# Designing a nanobody against queuine tRNA-ribosyltransferase

Target, queuine tRNA-ribosyltransferase: MPQLPVEKPNHLLGIGDLPSIEQAVVLGIDTFDSSHPTRCARHGLLFSNSGNVKILQTSYKNAFEPIDAECTCIVCTKYTKAYIHHLFKAHEITGLTLATIHNLHFMVQLMNNYRQRILNGEI

Starting nanobody, numbered sequentially along the chain: EVQLVESGGGLVQAGGSLGLSCSASGLTFDTIMMGWYRQAPGKQREFVARILNEANRAYADTVKGRFTISRDNAKNTVYLQMNSLKPEDTAVYYCSSKDRDGLAYWGQGTLVTVSS

The two are predicted to dock like this:
Amino acid sequence: MPQLPVEKPNHLLGIGDLPSIEQAVVLGIDTFDSSHPTRCARHGLLFSNSGNVKILQTSYKNAFEPIDAECTCIVCTKYTKAYIHHLFKAHEITGLTLATIHNLHFMVQLMNNYRQRILNGEI
Amino acid sequence: EVQLVESGGGLVQAGGSLGLSCSASGLTFDTIMMGWYRQAPGKQREFVARILNEANRAYADTVKGRFTISRDNAKNTVYLQMNSLKPEDTAVYYCSSKDRDGLAYWGQGTLVTVSS
């Protein structure tokens, strides 16, 4: 469970493709509510910088690439969209677990990147 | 202290090739994700390619099939081989490293100009 620095409230801007970000901003400034990324993951909605991935779509059956090319989580470094698609179609609980790991890690990376850019004066 | 130094940029005609390299110091090179980003004038910096190891590479759609990322852990160097270059590939290319927490380190950049 990552903990964010508490020196100043985090401000969540520019993540318009993730409706739960508004809820995270409303509920807590130094931490985000993990229920939205987890709920999305259970329904096969995976976060990505190039657009969210609805992993159950047939187009991903042979997509041999990570969920997100820039993500450093263990799911993006070890598994492909096609593999996760297969797990979801086969109703394997492992698919839900991997999707959840990815979505939570993606959110942490996004928050850390946003914080780094603020500290560097980029936003 | 992390230092990333790019080299290999220059002027090349469309259809040509150019190889970039990035020398890294001050980090545990063998286990860190390395990558290339680029920024054209007036545009946002965009992802080009990244590599964790030889079996784990990823590319932006706009460069797939034309660019190849590689790394030499003995030399602490990451490379970007760019083939079939187009004028839209003109940009400053930045080497990057990214830890598991998503914190990024950047080089100063090397300019690549592709003339028509």

All structures and binding effects here are model predictions, so experiments might show something different.

## CDR3 and the target helix around Asn112

In the Asp101Leu mutant, the predicted interaction with the target is about the same as in the starting design. Binder Asp101, in CDR3, hydrogen-bonds to target Asn112 through its backbone, and leucine keeps that bond, which needs no particular side chain. The starting design remains the reference, the best design so far, on which each new mutant is built and against which it is judged.

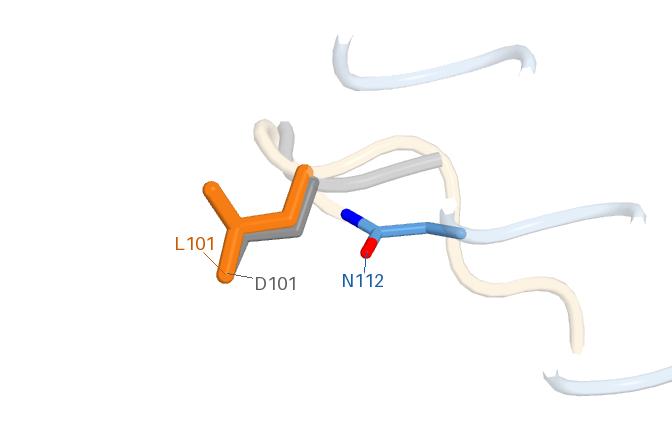
Asp101Leu beside target Asn112, with the old side chain in gray, the new one in orange and the target residue in blue. Here and below, any dashes link polar atoms that lie close in one sampled model; the description keeps to bonds found in a majority of the models.

Arg100Phe with Leu103Asp seems to hurt predicted binding badly. In the reference, the backbone of binder Arg100 hydrogen-bonds to target Thr72 and His105, while binder Leu103 rests against Asn112 and Gln116 on a target helix. The mutant cannot be placed on the target with confidence. A short, charged aspartate may be a poor substitute for leucine's nonpolar surface, but this pair alone cannot show which replacement is responsible.

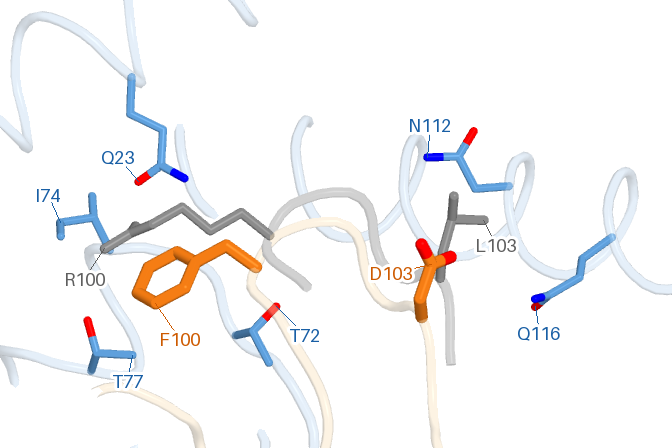
Arg100Phe and Leu103Asp, with target residues including Thr72, Asn112 and Gln116.

## CDR2 and the target loop around Ala69

According to the prediction, the Asn53Ser mutant binds far better than the reference. Neither asparagine nor the smaller serine makes a lasting target contact from this CDR2 position. Elsewhere, binder Ile32 comes to rest on target Thr72, while hydrogen bonds are lost from binder Arg50, Asp99 and Arg100 to target Cys76, Thr72 and His105, respectively. These contacts do not explain the gain. Ser53 is carried forward in the new reference.

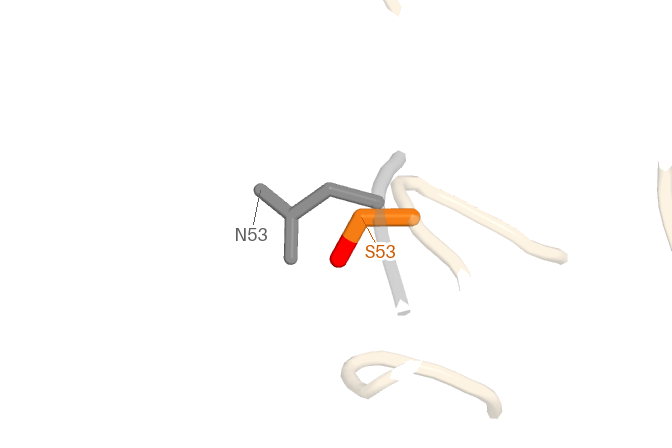
Asn53Ser, with no target residue near enough to be drawn.

With Arg50Leu, predicted target binding is greatly diminished. Binder Arg50, in CDR2, hydrogen-bonds to the backbone of Ala69 in a target loop, and the leucine mutant has no reliable bound arrangement. Loops often expose backbone carbonyls that a long hydrogen-bond donor such as arginine can reach. Leucine is shorter and its side chain cannot donate, which plausibly accounts for the loss.

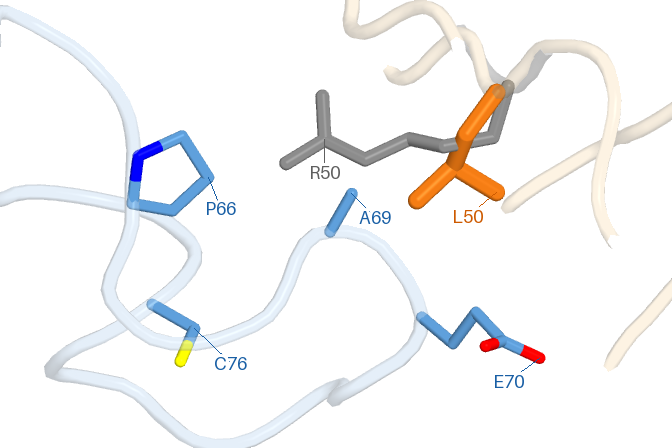
Arg50Leu laid onto the reference pose, with target Pro66, Ala69, Glu70 and Cys76.

## The CDR3 base and target Gln116

The computed effect of Leu103Tyr on binding is roughly neutral. Binder Leu103 lies against target Gln116 in this reference. Tyrosine keeps that contact and also reaches target Asn112, touching it and forming a hydrogen bond. The helix surface appears to have room for a ring, but the added contacts bring no clear advantage, and the reference keeps leucine.

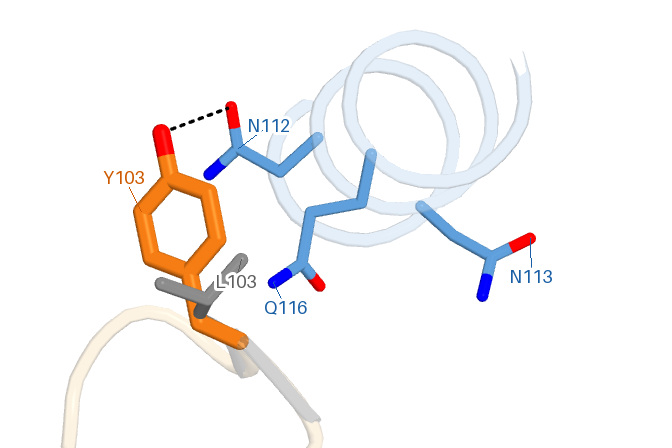
Leu103Tyr beside target Asn112, Asn113 and Gln116.

From what the model says, Leu103Gln with Ala104Lys likely diminishes binding by a wide margin. Binder Gln103 only grazes target Gln116, where leucine sits snugly. The backbone hydrogen bond from binder position 104 to the same residue disappears, and the new lysine forms a salt bridge with target Glu70. That charge pair apparently cannot make up for the looser hold on the helix, though the two replacements are not tested separately.

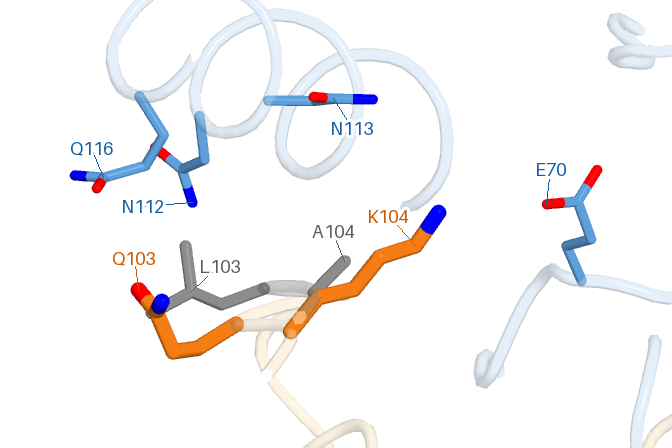
Leu103Gln and Ala104Lys, with target Glu70, Asn112, Asn113 and Gln116.

## CDR2 and target Thr77

In the Leu52Ser mutant, the modelled interaction with the target is much weakened. Binder Leu52 leans on target Thr77, and with serine in its place no dependable complex emerges. Threonine has a methyl group that suits a nonpolar neighbor, and a small, polar serine probably offers it too little surface.

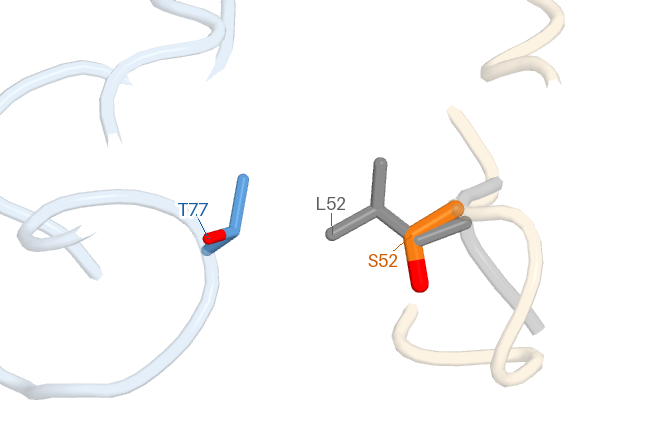
Leu52Ser laid onto the reference pose, beside target Thr77.

Arg50Lys with Leu52Tyr seems, in the model, to hurt binding severely. The nanobody sits differently on the target. Binder Lys50 only brushes target Ala69, without arginine's hydrogen bond, and binder Tyr52 lies against target Glu65, Pro66 and Ala69 instead of Thr77. Keeping a positive charge at one position and bulk at the other is evidently not enough. Lysine's shorter reach, tyrosine's larger size or both could be responsible.

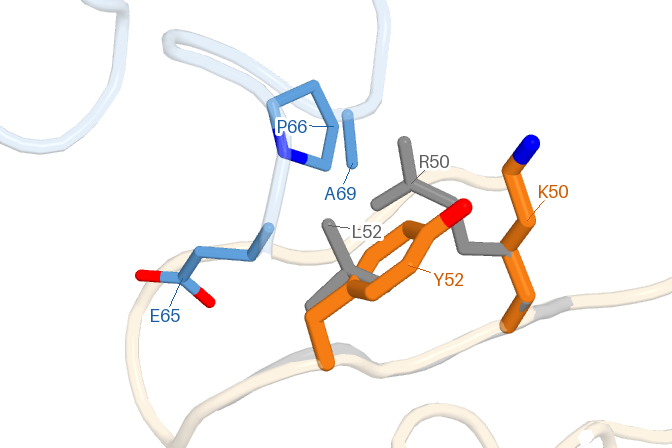
Arg50Lys and Leu52Tyr, with the old binder laid onto the new pose near target Glu65, Pro66 and Ala69.

## CDR3 between target Thr72 and the helix

The Asp99Thr mutant is predicted to bind better than the reference. Both side chains make only glancing contact with target Thr72, but in the mutant the neighboring binder Arg100 regains its backbone hydrogen bond to target His105. Exchanging a negative charge for a neutral, branched side chain may help CDR3 settle against the helix. Thr99 joins Ser53 in the new reference.

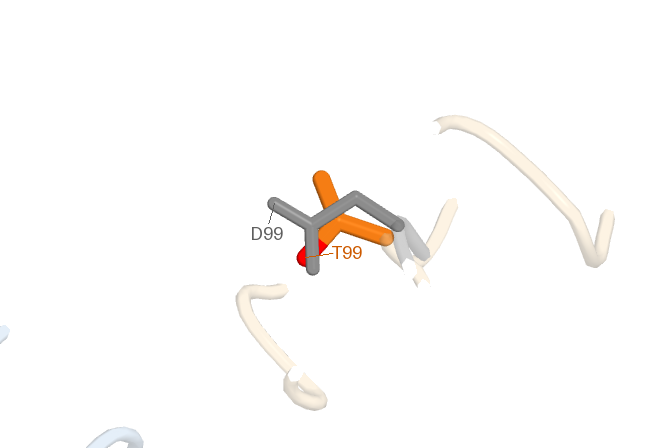
Asp99Thr, with no target residue close enough to appear.

With Asp101Leu on this reference, computed binding is sharply diminished. Binder Asp101 still makes its backbone hydrogen bond to target Asn112 in the reference, whereas the mutant cannot be positioned reliably. The same replacement is neutral in the starting design, so its effect depends on the surrounding sequence. Aspartate may matter more to the loop's shape once Ser53 and Thr99 are present, though the contacts do not show how.

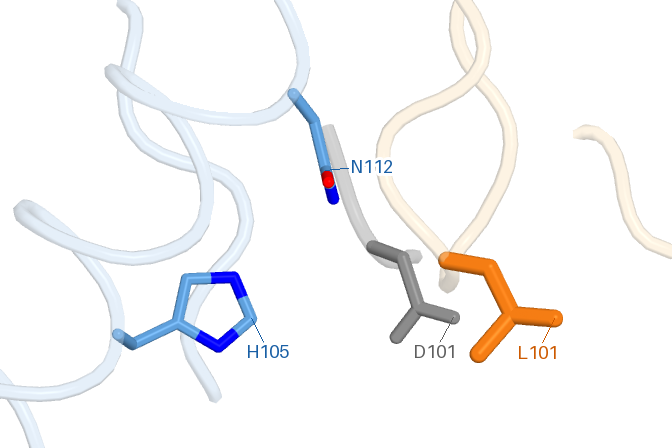
Asp101Leu laid onto the reference pose, with target His105 and Asn112.

The predicted effect of Arg100Phe with Leu103Tyr is about neutral. Binder Phe100 keeps the backbone hydrogen bonds to target Thr72 and His105 and also nestles against both, while binder Tyr103 covers target Asn112 and Gln116 as leucine does. Binder Arg50 and Lys98 gain hydrogen bonds to target Cys76 and Gln109, respectively, but binder Ile32 and Met33 lose contact with target Thr72 and Glu70. The pair is not kept. Since phenylalanine is tolerated here, Leu103Asp becomes the likelier cause of the loss in the earlier Arg100Phe pair, although the references differ.

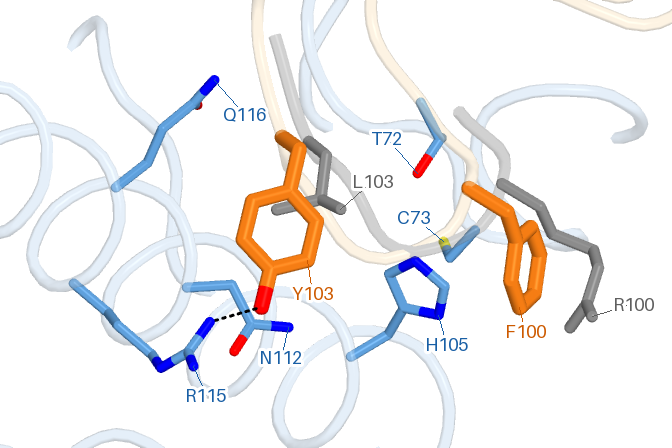
Arg100Phe and Leu103Tyr, with target residues including Thr72, His105, Asn112 and Gln116.

The model suggests that Arg57Ile with Asp101Tyr greatly diminishes binding. Binder Arg57, in CDR2, has no persistent target contact, while binder Asp101 bonds to target Asn112 through its backbone. The mutant yields no trustworthy placement. The result resembles that of Asp101Leu on the same reference, which points toward position 101, but an indirect effect of Arg57Ile cannot be excluded.

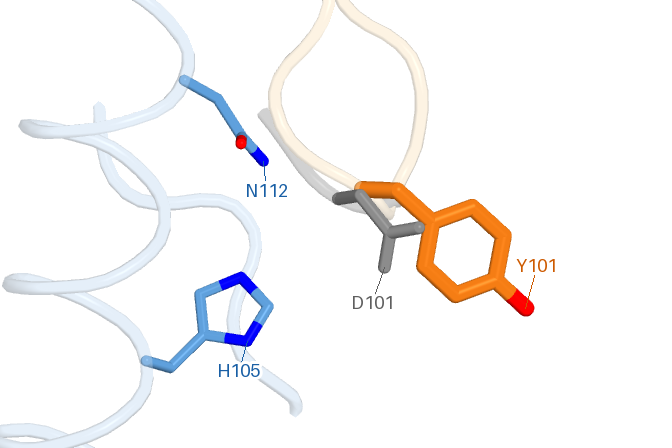
Asp101Tyr laid onto the reference pose, with target His105 and Asn112.

In the mutant carrying Leu103Tyr alone, now on the Thr99 reference, the predicted interaction is essentially preserved. Leucine and tyrosine both lie across target Asn112 and Gln116, so an aliphatic or an aromatic side chain seems able to cover this stretch of helix. The reference is unchanged.

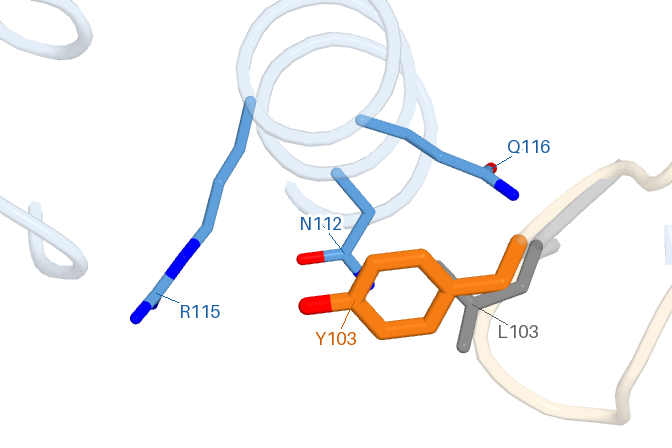
Leu103Tyr beside target Asn112, Arg115 and Gln116.

## CDR2, the framework and the CDR3 base

Leu52Trp appears to hurt modelled binding considerably. Like leucine, tryptophan touches target Thr77, and it also reaches target Pro66 and Ala69 and hydrogen-bonds to the backbone of target Cys71. The nanobody shifts, bringing binder Glu54 against target Thr77 and Lys78 and letting binder Asn56 bond to the backbone of target Cys76. Meanwhile, binder framework residues Tyr37 and Phe47 no longer press against target Glu70. The large ring seems to win its local contacts at the expense of a more valuable framework fit.

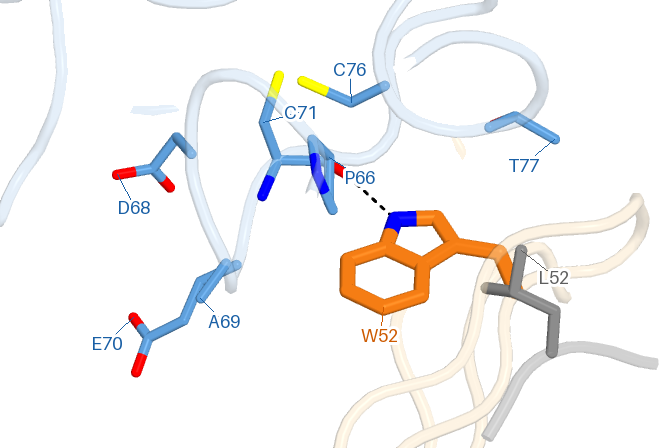
Leu52Trp, with target residues including Pro66, Ala69, Glu70, Cys71 and Thr77.

According to the prediction, the mutant with Ala58Met and Ala104Val binds far worse than the reference. In CDR2, methionine makes fuller contact with target Ala69 than alanine does, and in CDR3, valine keeps the backbone hydrogen bond to target Gln116. Binder Lys98 and Thr99 gain hydrogen bonds to target Gln109 and Thr72, respectively. However, binder Tyr37 loses both its hydrogen bond and its close fit to target Glu70, and binder Phe47 leaves target Ala69. Methionine may crowd the framework away from this loop, though neither replacement is tested alone.

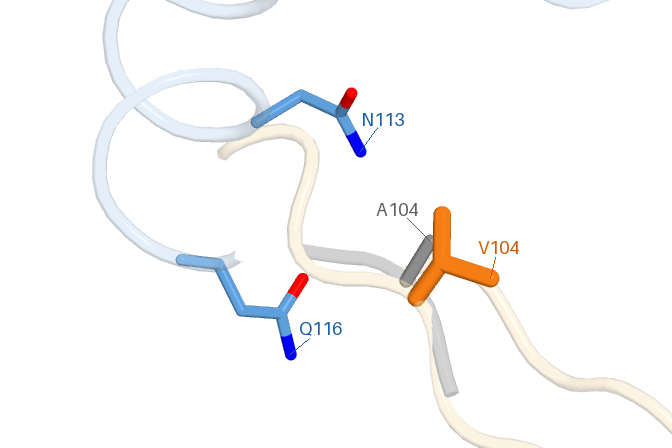
Ala104Val beside target Asn113 and Gln116.

With Leu52Glu, expected target binding is strongly diminished. The mutant has no credible bound position, so the contacts of glutamate cannot be read. It is longer than serine, but it puts a charge where leucine offers target Thr77 a nonpolar surface. The two results together suggest that this binder position needs hydrophobic character.

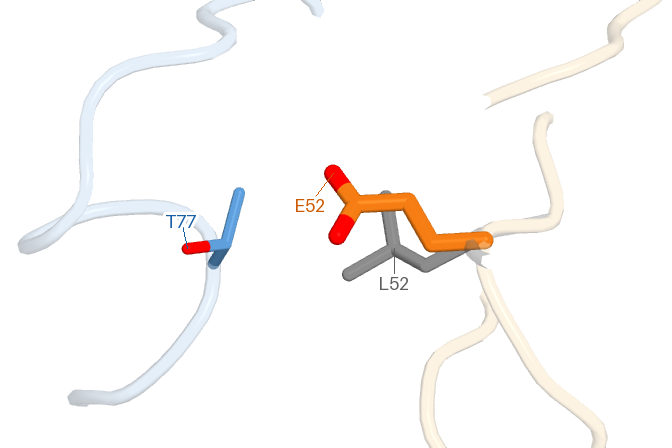
Leu52Glu laid onto the reference pose, beside target Thr77.

The computed effect of Leu52Ile with Leu103Tyr is favorable. Binder Ile52 keeps the contact with target Thr77, and binder Tyr103 keeps those with target Asn112 and Gln116. Binder Arg100 now also rests against target His105, while binder Met33 loses contact with target Glu70. Because Leu103Tyr alone is neutral on the same reference, the gain probably comes from isoleucine, by itself or together with tyrosine. It has leucine's size and nonpolar character but branches nearer the backbone, which may fit better here. Both replacements enter the new reference.

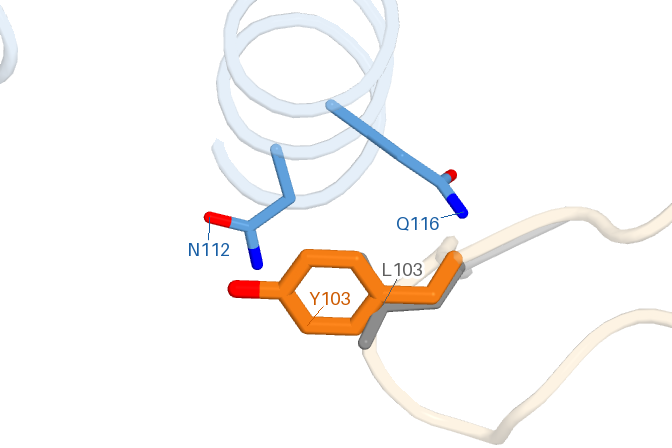
Leu103Tyr beside target Asn112 and Gln116.

## The CDR3 tip and CDR1

Asp101Leu, made on the reference carrying Ile52 and Tyr103, seems to hurt predicted binding greatly. Leucine retains the backbone hydrogen bond to target Asn112, but neighboring binder Arg100 no longer lies against target His105. This fits an indirect role for aspartate in shaping CDR3, although so small a change in contacts does not fully explain so large a loss.

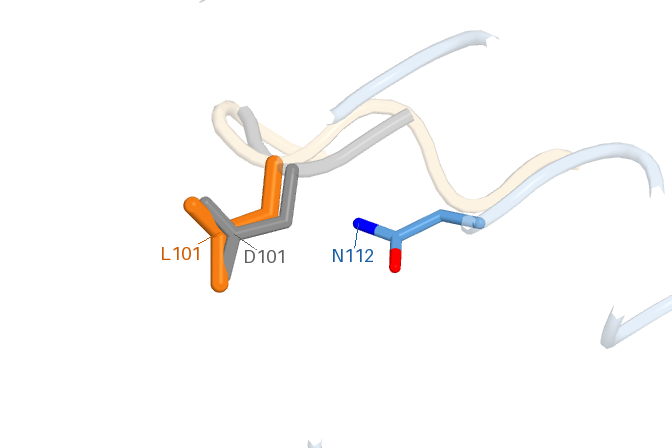
Asp101Leu beside target Asn112.

From what the model says, Met34Leu likely has little effect on binding. Neither side chain makes sustained contact with the target from this CDR1 position, and the two are nonpolar and similar in size. The reference keeps methionine.

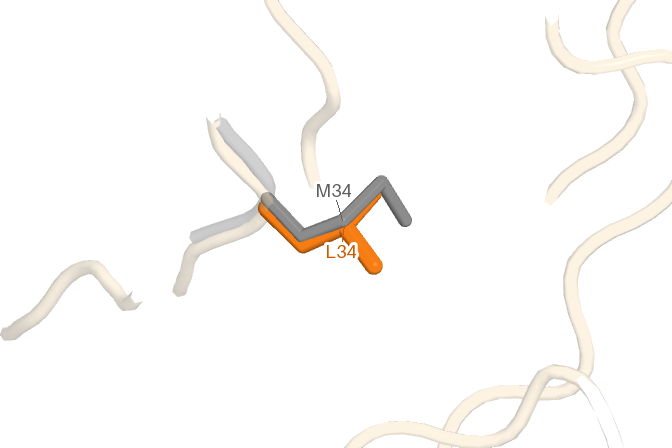
Met34Leu, with no target residue near enough to be shown.

## The whole interface

The best design overall carries Leu52Ile, Asn53Ser, Asp99Thr and Leu103Tyr. It is predicted to bind far better than the starting nanobody, and its interface is modelled with confidence.

Final sequence: EVQLVESGGGLVQAGGSLGLSCSASGLTFDTIMMGWYRQAPGKQREFVARIISEANRAYADTVKGRFTISRDNAKNTVYLQMNSLKPEDTAVYYCSSKTRDGYAYWGQGTLVTVSS

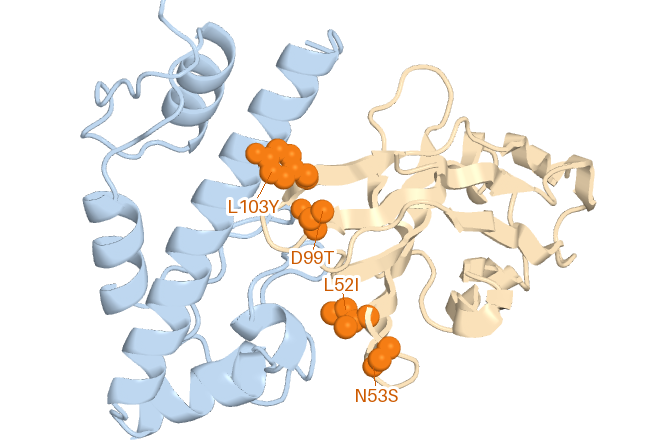
The whole final complex, with the target in pale blue, the binder in pale orange and the side chains that differ from the start as orange spheres.

Along target Glu65 to Thr77, the predictions favor an undisturbed fit of the framework and CDR2. The aromatic binder residues Tyr37 and Phe47 sit against target Glu70, binder Lys64 pairs with target Glu65, and binder Met33 and Lys98 contact target Thr72. Binder position 50 does best with arginine, a long donor that reaches the backbone of target Ala69. Binder position 52 favors a medium-sized aliphatic side chain against target Thr77, with isoleucine in the best design. Mutants with a small polar, acidic or large aromatic residue there all fare much worse.

Along the target helix from His105 to Gln116, the predictions favor backbone hydrogen bonds from binder positions 100, 101 and 104, with leucine or tyrosine at 103 covering target Asn112 and Gln116. Binder position 100 accepts phenylalanine, at least alongside Tyr103, while 101 is best left as aspartate once Ser53 and Thr99 are present. Those two binder residues improve predicted binding with little or no target contact of their own.

The predictions disfavor the tested pairs that put aspartate or glutamine at binder position 103. They also disfavor larger side chains that add contacts while loosening the framework's hold on target Ala69 and Glu70.